Biochemist: The target is Maturase K from Rotaria sordida, possibly a single domain of it: MKIFLPSQLDLFNGKQWEEYLRKTQITKFNFKFILSQNVILNENESILLDSFRSSFWLEEKHWYVAFSKNRWNRHYIEKSIYSISRFRPRCIHYAEITYPPLSTTLLDILQDIFYSKPINNLYLDFNKSIASSIYRFIHVNCVILIGPTLPSVNILNSIVDLSQVNELDISLTQNISIGQIHLLLEHTSRLNHLIMKNFISLFIPPFIYSFLYNQRMAI

The starting design is a 67-residue minibinder: GWSYRVRRLPDDDDDDEEAEELAREAHEENPDSPYPILLISIELDGGETIRLLIEASPDGPGPFELL

Where do they meet?

Structural biologist: Every structure and binding outcome here is computed, not measured. The binder's third strand pairs with the target strand around N30 to S36, while its first helix lies against target R86, F87, R88 and R90.

Biochemist: Each round makes swaps in the binder, starting from and compared with the best design so far. In which direction does L to Y at position 53 push binding?

Structural biologist: Downward, by prediction. In the third strand, L53 pairs with target K32 and rests against K32 and F87. Tyrosine leaves no reliable pose, perhaps because its ring is too bulky there.

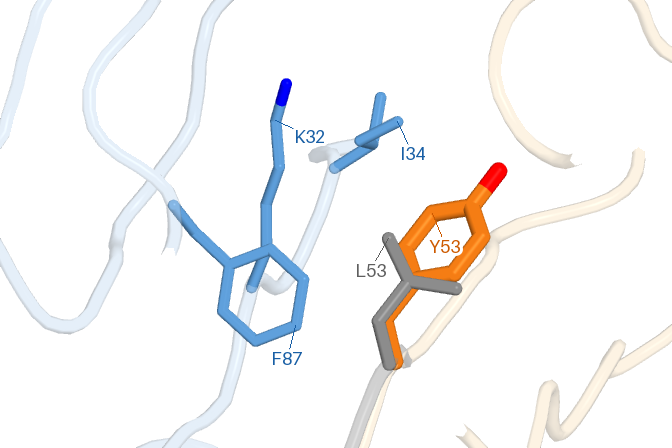
L to Y at position 53, with the old side chain gray, the new one orange and target K32, I34 and F87 blue. The close-ups each come from a single predicted structure, whose polar contacts are dashed; the discussion ignores those that don't recur across predictions.

Biochemist: What are A to D at position 26 and D to E at position 59 likely to do?

Structural biologist: Likely nothing to predicted binding, though the pose changes. Helix residue A26 hydrogen-bonds to target R86 through its backbone, and loop residue D59 grazes target Q25. Neither replacement holds a contact, and neither is kept.

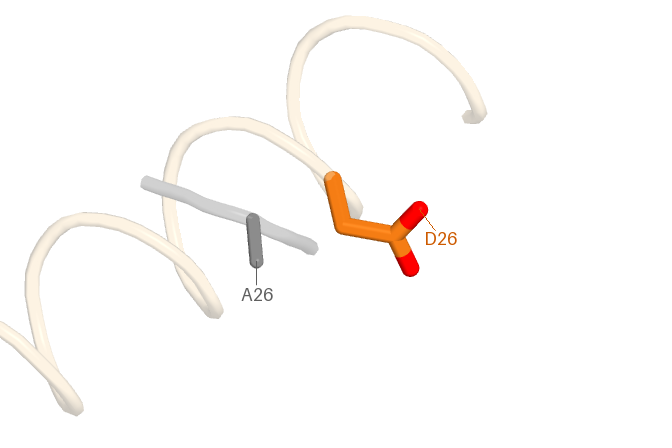
A to D at position 26, with the old binder overlaid on the new pose.

Biochemist: Verdict on I to E at position 40?

Structural biologist: Detrimental, as modelled, with no dependable pose. I40, in the second strand, has no stable target contact, so the new charge may disturb the binder's own fold.

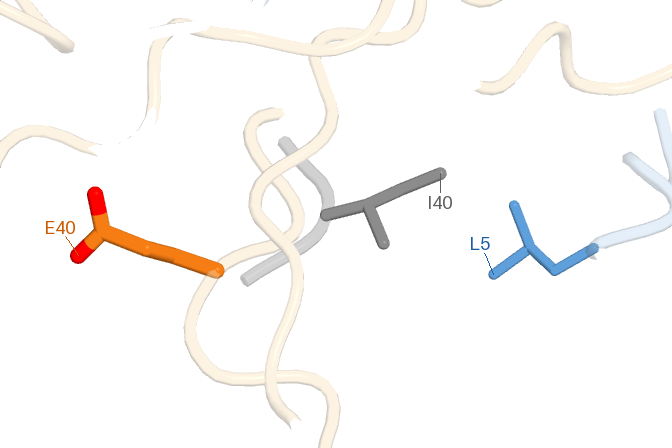
I to E at position 40, overlaid on the earlier pose near target L5.

Biochemist: Which way do L to R at position 22 and I to R at position 54 push binding?

Structural biologist: Downward, in the prediction. L22, in the helix, brushes target I34, and I54, in the third strand, sits against target F29. The binder shifts, leaving R22 unengaged and R54 skimming target L11. Charge plausibly suits these hydrophobic spots poorly, but either swap could be responsible.

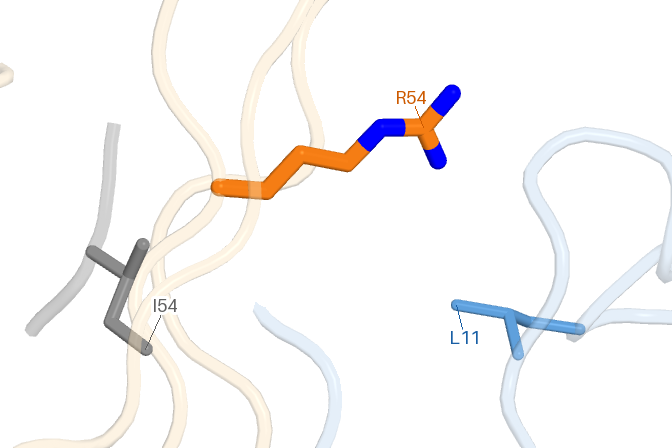
I to R at position 54, in the new pose near target L11.

Biochemist: What should I to Y at position 54 and A to V at position 56 do?

Structural biologist: Likely nothing to computed binding. These strand positions give up target F29 and I26, and in a different pose Y54 finds target L5 while V56 has no partner. The starting design stays.

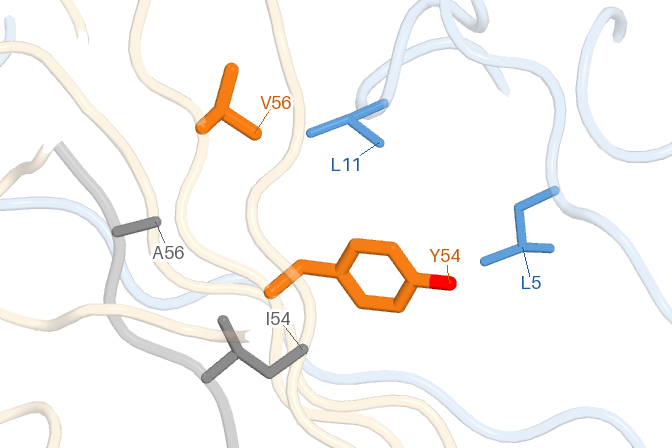
I to Y at position 54 and A to V at position 56, in the new pose near target L5 and L11.

Biochemist: Verdict on H to E at position 27 with E to D at position 29?

Structural biologist: Predicted to be detrimental. On the helix, H27 grazes target R86, and E29 forms salt bridges with target R88 and R90. The variant has no convincing placement. Aspartate may be too short for those bridges, though its effect isn't isolated.

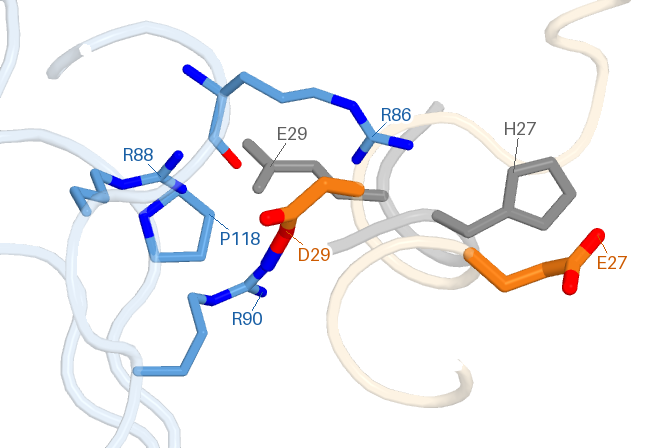
H to E at position 27 and E to D at position 29, with target R86, R88, R90 and P118.

Biochemist: In which direction do H to Y at position 27 and N to D at position 30 push binding?

Structural biologist: Upward, as computed, and both carry forward. Y27 only brushes target R86, as histidine does. Loop position 30 trades a glancing touch on R86 for a salt bridge with target K28, and binder A26 settles against R86. The charge pair may help, but the swaps come together.

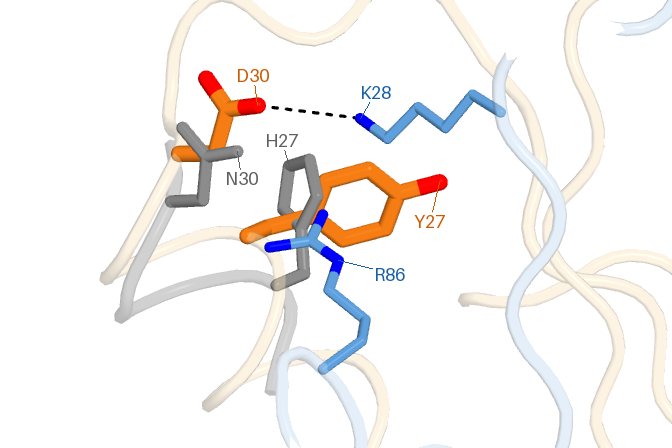
H to Y at position 27 and N to D at position 30, with target K28 and R86.

Biochemist: What's R to P at position 51 likely to do?

Structural biologist: Likely diminish predicted binding sharply. R51 pairs its backbone with target I34, leans on that side chain and forms a salt bridge with target E78. Proline has neither the charge nor the backbone NH for strand pairing, which may be why no reliable pose emerges.

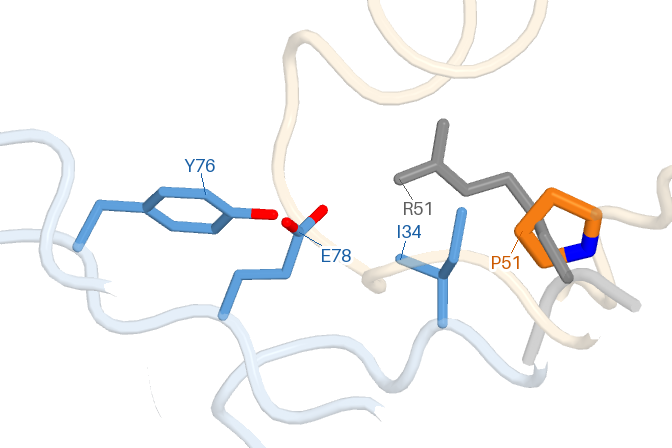
R to P at position 51, overlaid on the earlier pose near target I34, Y76 and E78.

Biochemist: Verdict on Y to N at position 4?

Structural biologist: Neutral, by prediction, and not kept. The pose changes, but neither residue at this first-strand position steadily touches the target.

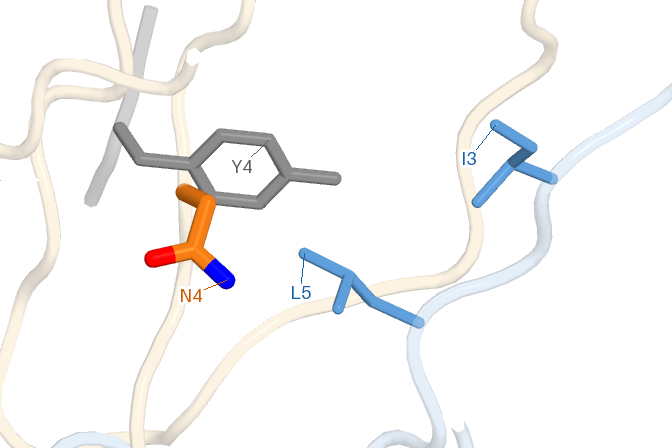
Y to N at position 4, with target I3 and L5.

Biochemist: Which way does E to P at position 65 push binding?

Structural biologist: Downward, as modelled. Loop residue E65 lies against target K2. With proline, that contact disappears and the binder sits differently, possibly because the loop stiffens.

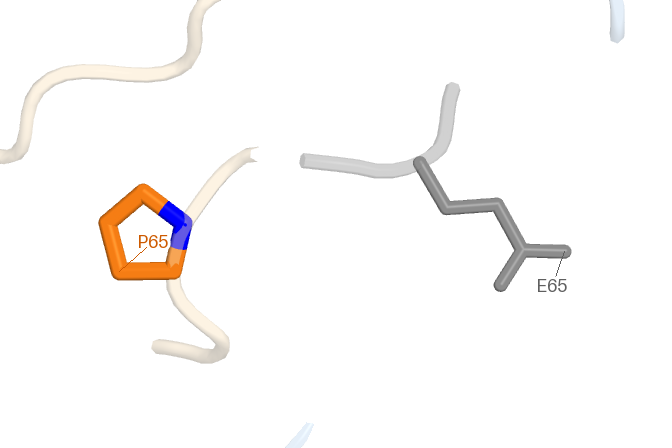
E to P at position 65, with the old binder overlaid on the new pose.

Biochemist: What's L to N at position 52 likely to do?

Structural biologist: Likely nothing to predicted binding, so leucine stays. The strand loses its packing against target F33 and the pose changes. The contacts don't explain why that is tolerated.

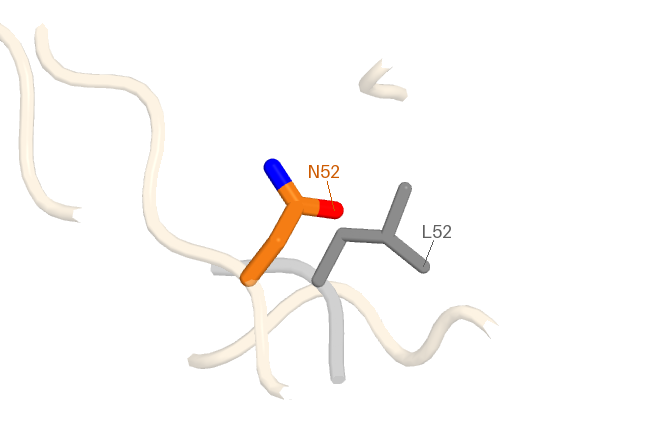
L to N at position 52, with the old binder overlaid on the new pose.

Biochemist: Verdict on R to Y at position 51?

Structural biologist: Detrimental, in the prediction. Tyrosine preserves pairing and packing with target I34 but loses the salt bridge to target E78. Elsewhere, packing is gained at target I34, V39 and F29 and lost at R86, F87 and R90. The milder loss than with proline suggests that backbone and charge both matter.

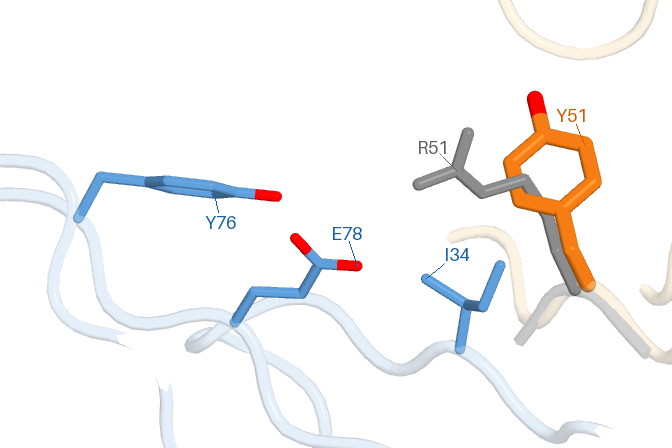
R to Y at position 51, with target I34, Y76 and E78.

Biochemist: In which direction do E to W at position 29 and I to M at position 37 push binding?

Structural biologist: Downward, as computed. E29's bridges to target R88 and R90 vanish, along with the second strand's contact between I37 and target F87. In the altered pose, W29 is unengaged and M37 pairs with target I34. Either loss could matter.

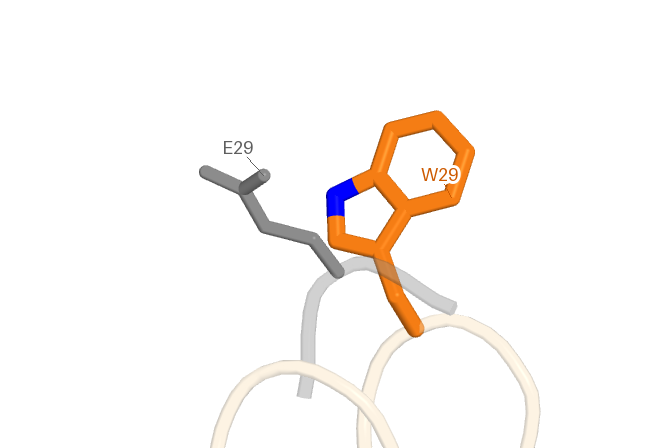
E to W at position 29, with the old binder overlaid on the new pose.

Biochemist: What's T to S at position 49 likely to do?

Structural biologist: Likely enhance predicted binding, so serine is kept. T49 pairs with target S36, whereas S49 only skims target I34, S36 and V39. Farther along, binder S57 gains hydrogen bonds to the backbone of target T27 and K28, D59 meets target T24, and A56 leaves target I26. The benefit may be indirect, through a resettled strand.

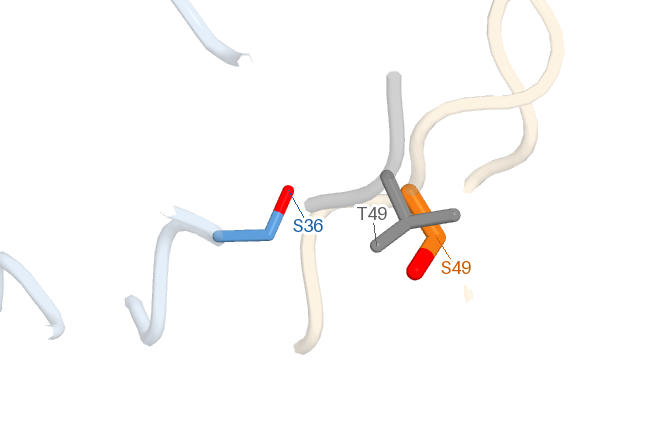
T to S at position 49, with target S36.

Biochemist: Verdict on D to N at position 30 with S to T at position 49?

Structural biologist: Predicted to be detrimental. D30 now just grazes target R86, and S49 lightly touches the target strand. Reverting both changes the pose and removes those contacts, which supports keeping the pair without separating their effects.

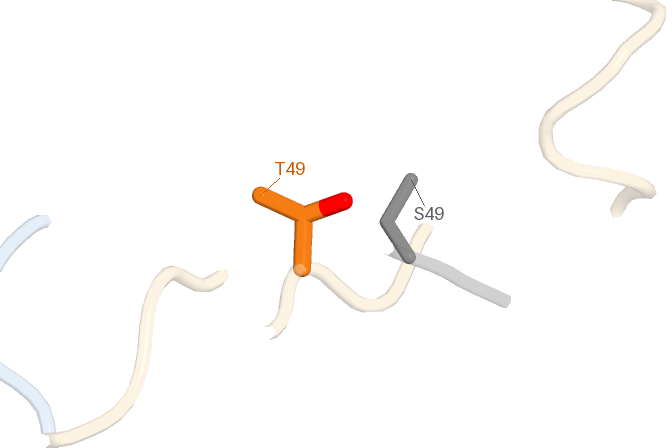
S to T at position 49, with the old binder overlaid on the new pose.

Biochemist: Which way do L to I at position 22 and Y to F at position 35 push binding?

Structural biologist: Upward, as modelled, and both are kept. I22 retains target K32 and adds F87, while loop residue F35 rests on target K28 as tyrosine does. Binder E17 gains target W72, and L53 moves from target F87 to I34. Isoleucine's branching may fit better, but neither swap is tested alone.

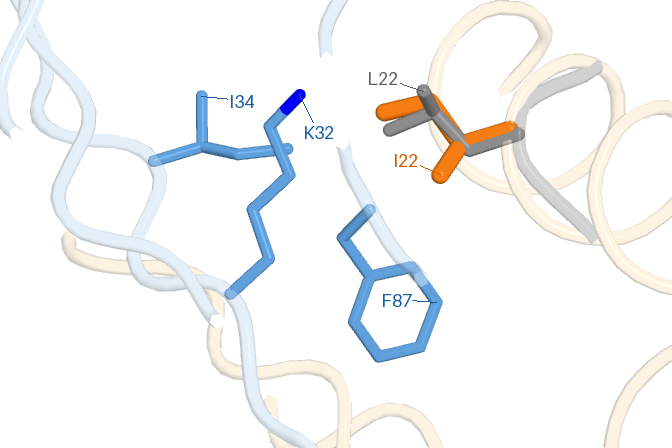
L to I at position 22, with target K32, I34 and F87.

Biochemist: What's I to F at position 37 likely to do?

Structural biologist: Likely diminish computed binding greatly. I37 nestles against target F87, whereas F37 pairs with the backbone of target I34 in another pose. The methionine variant does likewise, suggesting that this spot needs isoleucine's compact, branched shape.

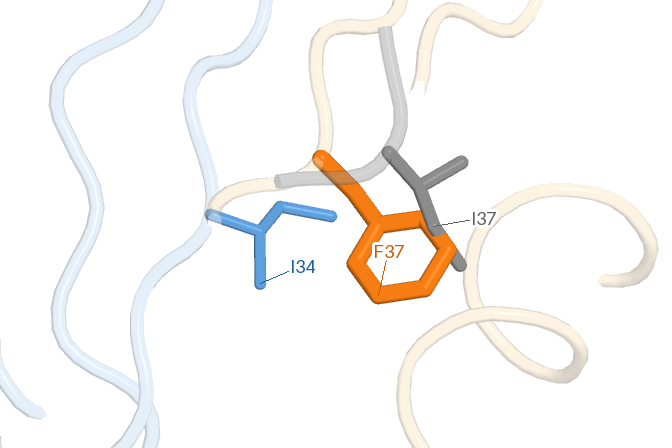
I to F at position 37, in the new pose near target I34.

Biochemist: Which design comes out best overall?

Structural biologist: The one carrying I22, Y27, D30, F35 and S49, predicted to bind far better than the start, with a confidently modelled interface: GWSYRVRRLPDDDDDDEEAEEIAREAYEEDPDSPFPILLISIELDGGESIRLLIEASPDGPGPFELL

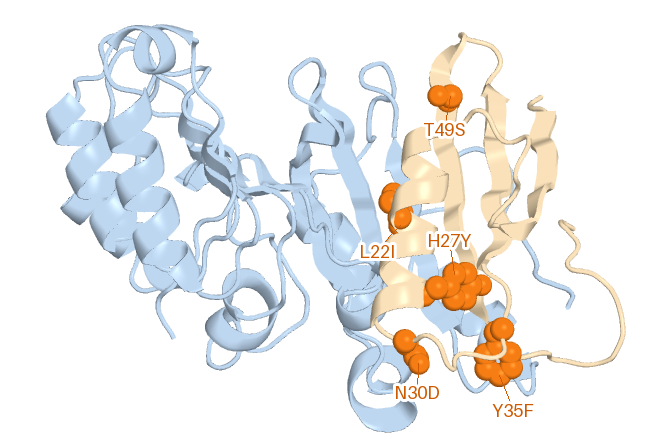
The final complex, with the target pale blue, the binder pale orange and the changed side chains as orange spheres.

Biochemist: So what does this target want from a binder?

Structural biologist: The predictions favor a paired strand, with binder S49, R51, L53 and E55 bonding to the backbone of target S36, I34, K32 and N30 in the final complex. They favor aliphatic side chains at 22, 37 and 53, around target K32, I34 and F87. They also favor complementary charges, with R51 facing target E78, E29 facing target R88 and R90, and the unvaried E55 facing target K28 and R86. Serine is preferred to threonine at 49, while Y27 with D30, and I22 with F35, are supported as pairs.

They argue against proline at 51 or 65, aromatic replacements at 37, 51 or 53, and glutamate at 40, even though that position has no steady hold on the target.